Tuning a minibinder against a bacterial transglutaminase-like domain-containing protein

Target sequence, possibly one domain of the full protein: MTIRRESPLDPSARSSGAAEDLSAFLKSTPFIQSDHPKIRQKLAEIITPGDPDGVKAEKLVAWVHDNLEKRPVLSVPNALETLENRVGDCNEHAVLLAAFARAAGIPAEMEAGVVYLRGRFFYHAWNVLYLRDRGGWVTADAVLGQMPADVTHIRFVRGGADRQLDLVGLIGRLKLDILEMER

Starting binder, 94 residues: GDRFRYLKVRITIDNLTIILYNDADGDYTAEVFDDDDDDDRPEIRVRADAGDGYPVPRISVYFRLADGDEVAAVVEVRYPDGSREVYRLEVRRR

Backbone model:
């Protein structure tokens, strides 16, 4: 594996592979309710405690992919309501996967941007998971059943609903052009 | 959906042009140009030749909206050894 860096700029931040403070990505929050008994009970049905984190993540991505009816909902995305109702679009999939991953001890966050699908760019949300057995942060898309997310995913923001407001502010300023593609 | 072997995308926001190339074999390139700069060299060029998919270096480009309409482009390179580099570029309205 060869990595080349050609930049006249020094990075504004650098880490040397020392342990990153991941505690913020493990917290239960009002929308990622990873400590709720219903979330923990369902988690125990999906994963095996002795599995490596990457295998746990694969099981969680598959479960969320297979167990939600994929359609829009009107409520604010949150994991508990998504689990109870078994319906949602990309935001609901991402918030539920984050809750399961955090409950399993896997640092997780939501990301948002666009996906190129069926000839168009669509708003899309997915996850990034910290998998110690897979070299660190790995993307996951429970809507499409992918880990990692494929080459069509373009991230513009990381974080929950308040960061998604950043994306709304960007809509009229971003232009995306496909320069090359191959199937 | 559709499966692509690779995708090369140009993302334009005000003074910045970002060229992102990814393929399914794990090769990645990100180039960030400041269009207000009077040379044609990218401000940032990062390339990773992974060859095997997972785990691969991850080149991530994302945007943060500050108060008003100020925007920053953030280029983050995550390496398999757990290290990372972060580059931050100011977006200036034209």
């Amino acid at each position: 594996m060869t990595i080349r860096r050609e930049s006249p700029l020094d990075p504004s931040a650098r880490s040397s592979g020392a342990a990153e403070d991941l505690s913020a990505f493990l917290k239960s929050t009002p929308f990622i309710q990873s400590d709720h008994p219903k979330i923990r009970q369902k988690l125990a049905e999906i994963i095996t405690p002795g599995d490596p984190d990457g295998v746990k993540a694969e099981k969680l991505v598959a479960w969320v992919h297979d167990n939600l009816e994929k359609r829009p909902v009107l409520s604010v995305p949150n994991a508990l309501e998504t689990l109870e109702n078994r319906v949602g679009d990309c935001n609901e999939h991402a918030v539920l996967l984050a809750a399961f991953a955090r409950a399993a001890g896997i640092p997780a966050e939501m990301e948002a941007g666009v996906v190129y699908l069926r000839g168009r760019f669509f708003y899309h949300a997915w996850n990034v998971l910290y998998l110690r057995d897979r070299g660190g942060w790995v993307t996951a898309d429970a809507v499409l059943g992918q880990m990692p997310a494929d080459v069509t995913h373009i991230r513009f923001v990381r974080g929950g609903a308040d960061r998604q407001l950043d994306l709304v502010g960007l809509i009229g300023r971003l232009k995306l052009d496909i320069l090359e593609m191959e199937r | 959906g559709d499966r692509f072997r690779y995708l090369k995308v140009r993302i334009t926001i005000d003074n910045l042009t970002i060229i992102l190339y990814n393929d399914a074999d794990g090769d990645y390139t990100a180039e960030v140009f400041d269009d207000d700069d009077d040379d044609d060299r990218p401000e940032i060029r990062v390339r990773a030749d992974a060859g095997d998919g997972y785990p691969v270096p991850r080149i991530s480009v994302y945007f943060r909206l500050a108060d008003g309409d100020e925007v920053a482009a953030v280029v983050e390179v995550r390496y398999p050894d757990g290290s990372r580099e972060v580059y931050r570029l100011e977006v200036r309205r034209r």

The binder's first strand pairs with target K175 to E182, laying side chains on a hydrophobic patch around target V151, I154, F156 and I178. Other strands reach target R155, R158 and the target's N-terminal tail. All structures and binding outcomes here are computed predictions, not laboratory measurements. Every mutation is in the binder, and each candidate is built from and compared with the current lead, initially the starting design.

D49S/R84S/R88E/R92P scores about level with the start and is set aside. Binder S84 hydrogen bonds to target S15 but lacks arginine's salt bridge to target E20, while position 49 loses its backbone bond to target T2. Positions 88 and 92 make little or no contact either way.

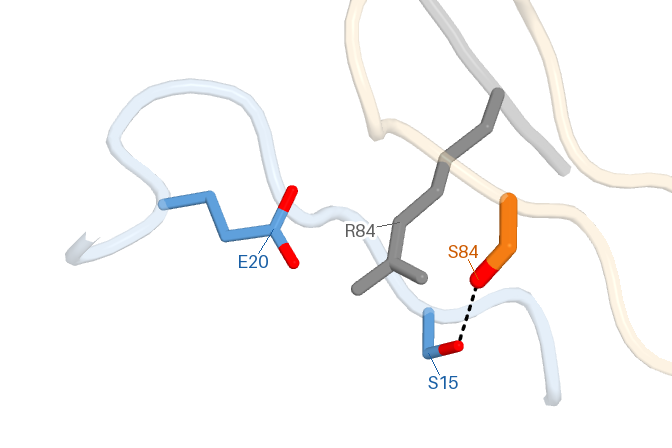
R84S, with the old side chain gray, the new one orange, and target S15 and E20 blue. The close-ups each come from a single predicted structure, whose polar contacts are dashed; the text follows the consensus of the predictions, so the two can differ.

L7Y/E76D leaves predicted binding about the same. Tyrosine keeps leucine's hydrophobic contacts and adds hydrogen bonds to the backbone of target V151 and T152, while the shorter aspartate loses the salt bridge to target R158. Gain and loss may cancel.

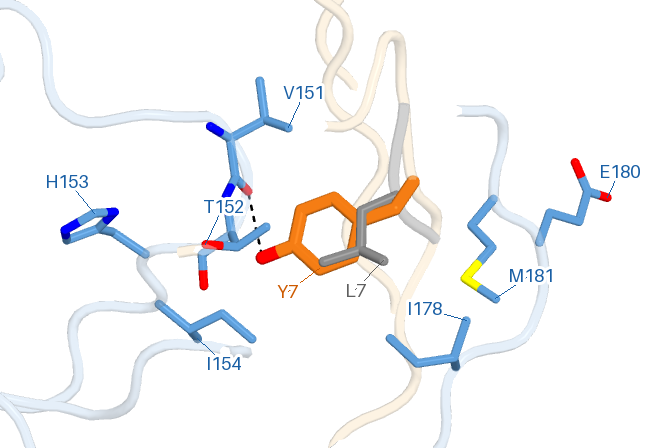
L7Y among target V151, T152, I154, I178 and M181.

I13G/E43F is far less likely to bind, by the model, which cannot place it reliably. In the lead, binder I13 rests against target R173 and L174, and binder E43 hydrogen bonds with target S7. Glycine plausibly removes packing and loosens the strand, though the bulky phenylalanine could also be responsible.

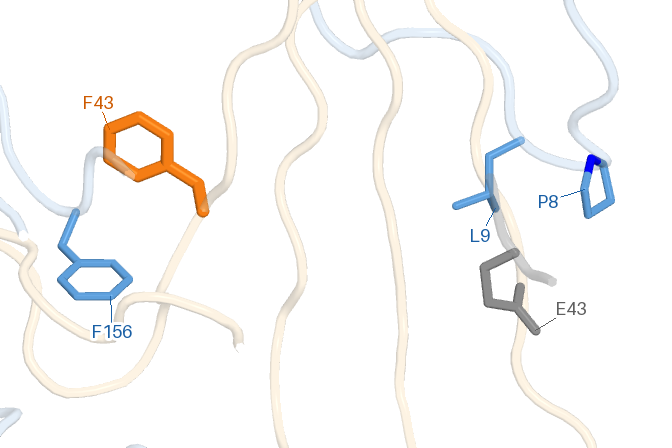
E43F overlaid on the earlier pose, near target P8, L9 and F156.

I44D/R58E scores below the lead. Both positions previously only grazed the target. Binder E58 now forms salt bridges with target R155 and R158 but approaches the acidic target E111, and binder D44 meets target R5. Replacing a strand-friendly isoleucine with aspartate may cost more than the bridges return.

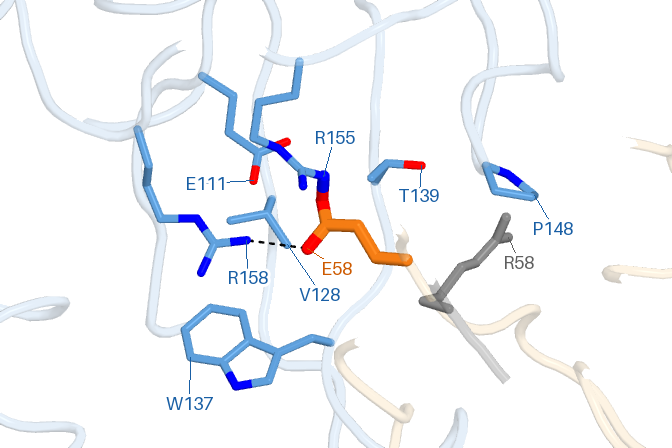
R58E near target E111, T139, R155 and R158.

K8F/T12E/R45Y/S83N is predicted to bind worse. Phenylalanine preserves the strand pairing but drops the salt bridge to target E180, tyrosine loses target E6, and asparagine leaves target S16. Binder E12 pairs with target K175 at the price of sitting near the like-charged target D177. No single cause is isolated.

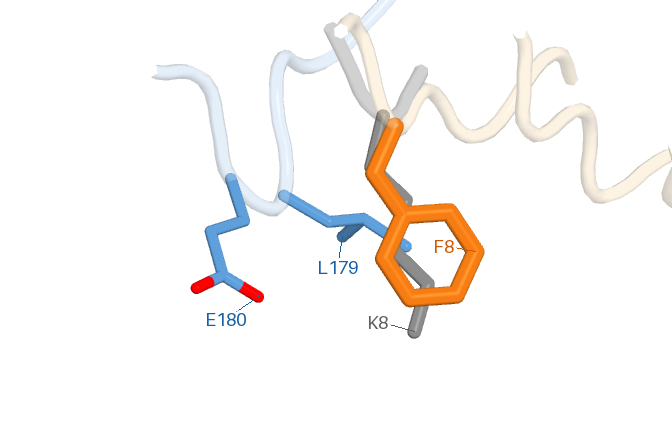
K8F beside target L179 and E180.

L7E/I44L scores far below the lead. The binder shifts, and position 7 leaves target V151, T152 and I178 to sit near the negative target E182, while binder L44 meets target I3. The likely problem is a charge where leucine filled a largely hydrophobic site.

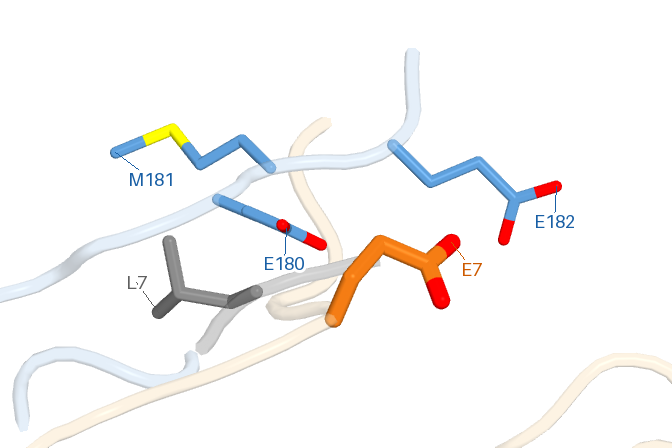
L7E near target E180, M181 and E182, with the old binder overlaid on the new pose.

With F4V/K8A/R10Y/I11W, predicted binding is far worse, and no dependable pose emerges. The mutations shrink the side chain lying against target Y116 and M181, remove the positive partners of target E180 and D177, and enlarge the residue facing target F156 and L176. Any of these could contribute.

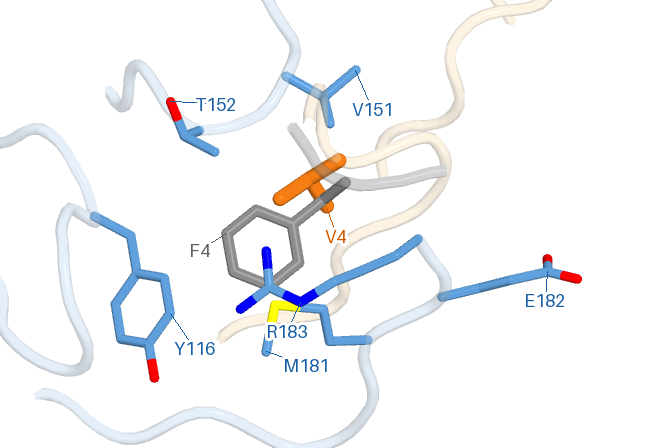
F4V with target Y116, T152, M181 and R183.

I11T/A48I is less likely to bind, by the model. Threonine still touches target F156 and L176, and binder I48 gains packing against target I3. The contacts explain little, although a polar hydroxyl may suit position 11's greasy surroundings poorly.

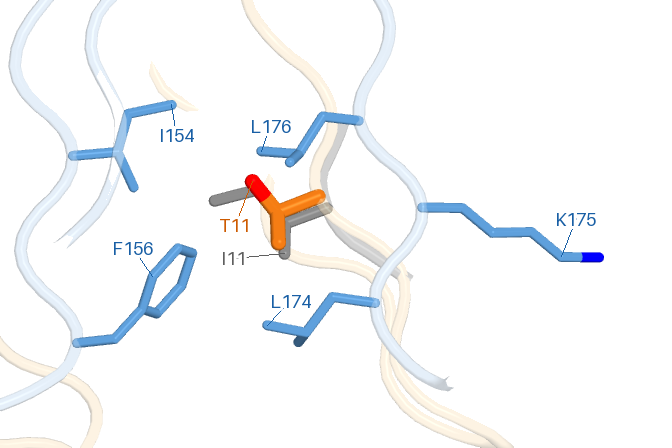
I11T among target I154, F156, L174 and L176.

Y54F/R58D scores about the same as the lead. Position 54 stays peripheral. Binder D58 gains salt bridges to target R155 and R158, perhaps offset by repulsion from target E111.

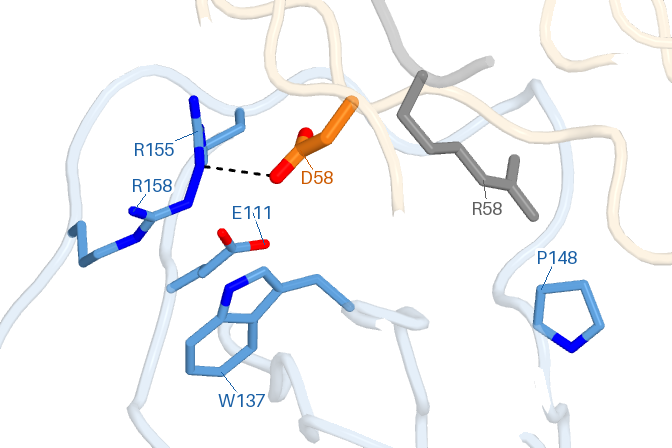
R58D near target E111, R155 and R158.

R58D/E90A is predicted to bind better and becomes the current lead. Neither new residue holds a steady target contact, even though the same aspartate formed salt bridges in the previous candidate. Binder R88 gains a hydrogen bond with target S12, but the contacts do not clearly explain the improvement.

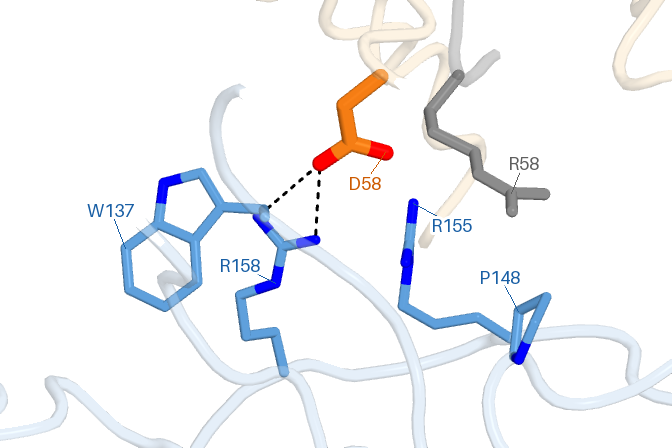
R58D with target W137, P148, R155 and R158.

T12R/F63Y scores below this new lead. Arginine keeps the backbone bond to target K175 and adds a salt bridge to target D177. Tyrosine retains target L170 but loses target F156 and L174, suggesting that its hydroxyl fits poorly against that nonpolar surface.

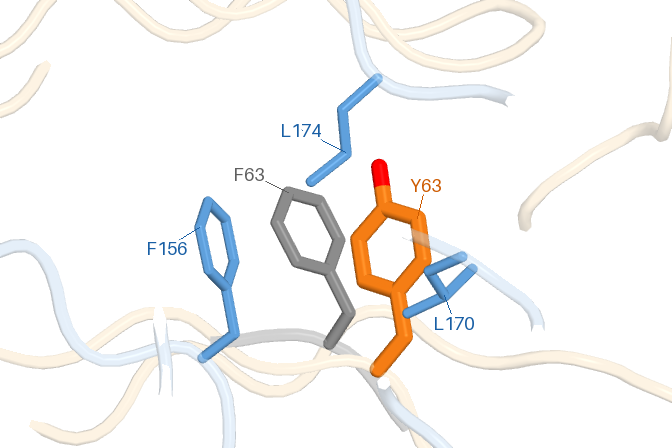
F63Y beside target F156, L170 and L174.

S60M/Y87N is predicted to bind far worse. Methionine trades serine's hydrogen bond to target R155 for packing on target F156 and V157. Asparagine loses all of tyrosine's contacts with target R5 and L9 to P11, and the binder shifts, shedding other bonds to the tail.

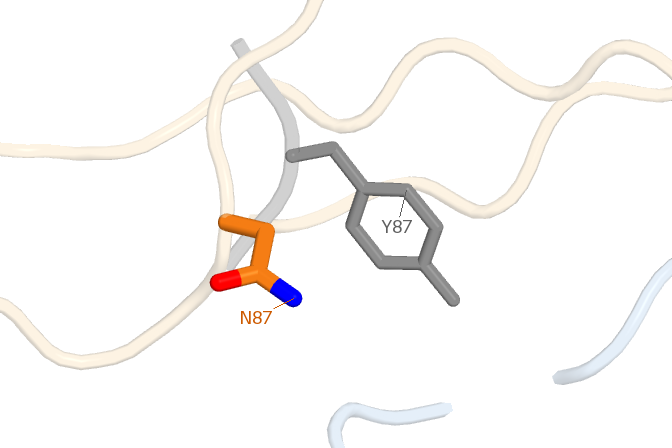
Y87N, with the old binder overlaid on the new pose and no target residue close enough to draw.

R64D/P80R scores above the lead, and both mutations are carried forward. Aspartate removes a positive charge near target R163, plausibly easing repulsion. Arginine exchanges proline's contact with target M1 for a hydrogen bond to the backbone of target R134. The pose changes, giving up backbone bonds to the tail while binder V9, I11 and L20 gain target F121, L174 and I154, respectively.

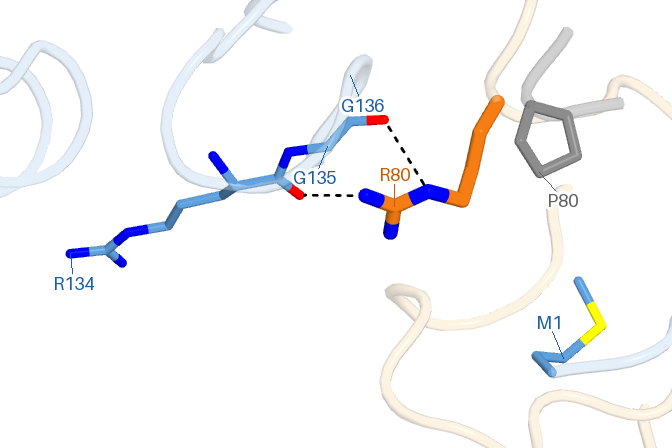
P80R near target M1, R134, G135 and G136.

K8V/R84S is less likely to bind than that lead, by the model. Valine keeps lysine's contacts with target L179 and E180, and serine turns a glancing contact with target S15 into backbone hydrogen bonding. These contacts do not account for the drop.

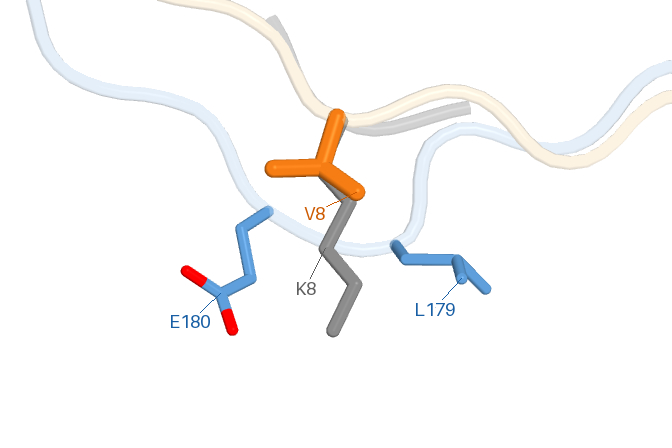
K8V beside target L179 and E180.

I11Y/Y87H scores far below the lead. Position 87 has little contact to lose in this lead. Binder Y11 keeps its hydrophobic neighbours and adds target F156, but the pose moves, separating binder V9 from target F121 and binder I13 from target L174. The ring may be too bulky here.

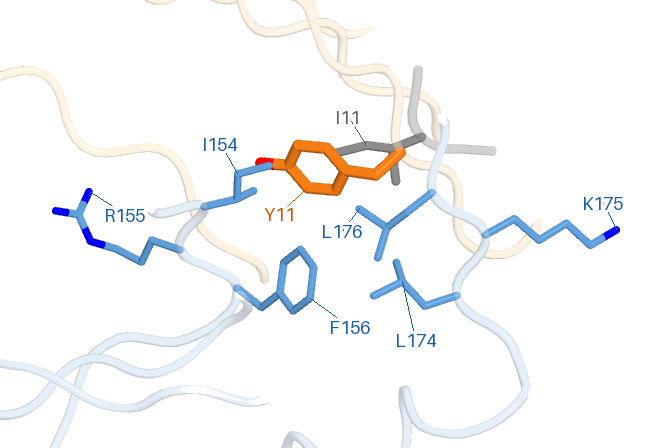
I11Y among target I154, F156, L174 and L176.

K8L/I44V/D58E/S60F is predicted to bind about as well as the lead, which stays. Leucine preserves the strand contacts, and valine only brushes the tail. Binder E58 gives up the lead's salt bridges to target R155 and R158 for contact with target W137, while binder F60 lies against all three, losing serine's hydrogen bond. In the shifted pose, packing may compensate for lost polar contacts.

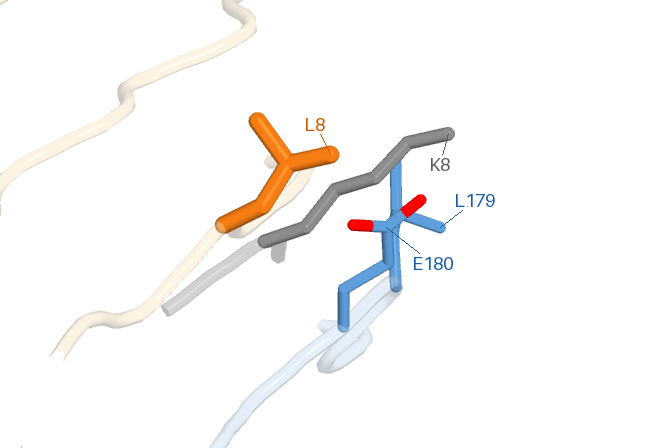
K8L beside target L179 and E180.

P57L/D81S/R84M/R88E is more likely to bind, by the model, and takes over as the current lead. All four positions previously had little or no contact. With the binder repositioned, leucine lies against target W137 to T139, serine grazes target W137, and methionine meets target P8. Glutamate pairs its backbone with target T2 and its charge with target R4. Binder E76 and R78 also gain salt bridges to target R155 and E111, respectively, as binder D58 loses its own. The credit cannot be divided.

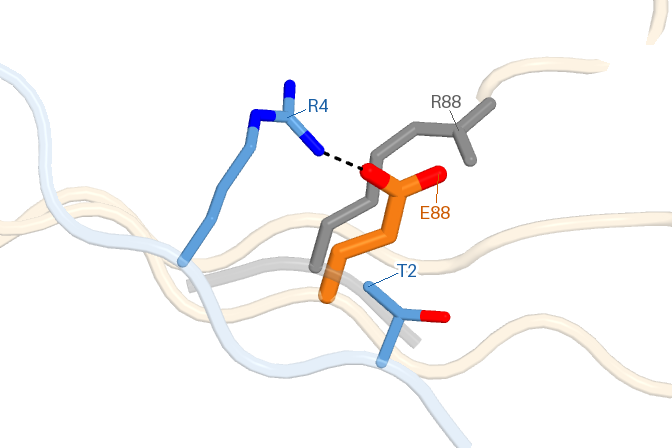
R88E with target T2 and R4.

K8L/L65A/R80P/E88Y is predicted to bind far worse. Leucine again keeps the strand contacts, but the other three positions disengage as the pose shifts. Alanine no longer reaches target L170 and R173, proline loses the hydrogen bonds to target R134 and W137, and tyrosine lets go of target T2 and R4. These losses are the likelier cause.

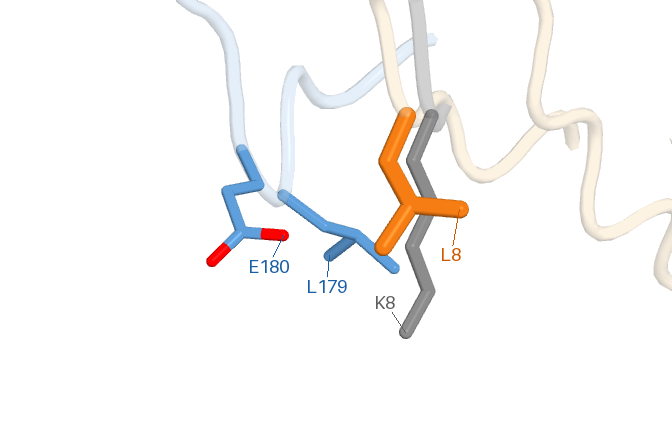
K8L next to target L179 and E180.

The best design overall carries P57L/R58D/R64D/P80R/D81S/R84M/R88E/E90A. It is predicted to bind far better than the start, with a confidently modelled interface.

Its sequence: GDRFRYLKVRITIDNLTIILYNDADGDYTAEVFDDDDDDDRPEIRVRADAGDGYPVLDISVYFDLADGDEVAAVVEVRYRSGSMEVYELAVRRR

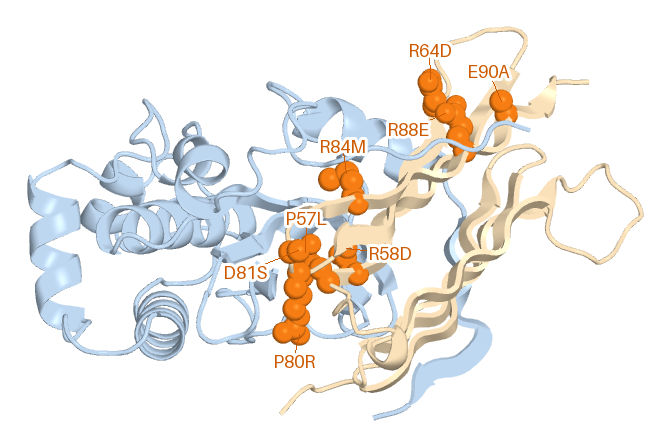
The final complex, with the target pale blue, the binder pale orange and side chains changed from the start as orange spheres.

Against this target, the predictions favor a binder strand paired with target K175 to E182 and lined with hydrophobic side chains. Binder F4 covers target Y116 and M181, binder L7 meets target V151 and I178, and binder I11 and I13 gather around target L174, while binder R10 supplies a positive partner for target D177. Position 7 appears to accept tyrosine, whereas the glutamate candidate fares badly. Every candidate replacing binder I11 or I13 scores lower, though always alongside other mutations.

Around that strand, the favored design has nonpolar F63 and L65 near target L170 to L174, L57 against target W137 to T139, and S60 hydrogen bonding to target R155. Binder R80 holds the target's R134 loop, acidic binder E88 complements target R4, and binder D64 avoids a positive charge beside target R163. Added salt bridges alone do not reliably help. The predictions argue against putting charge or hydroxyls where they cannot find partners, crowding position 11, or stripping several flanking contacts at once.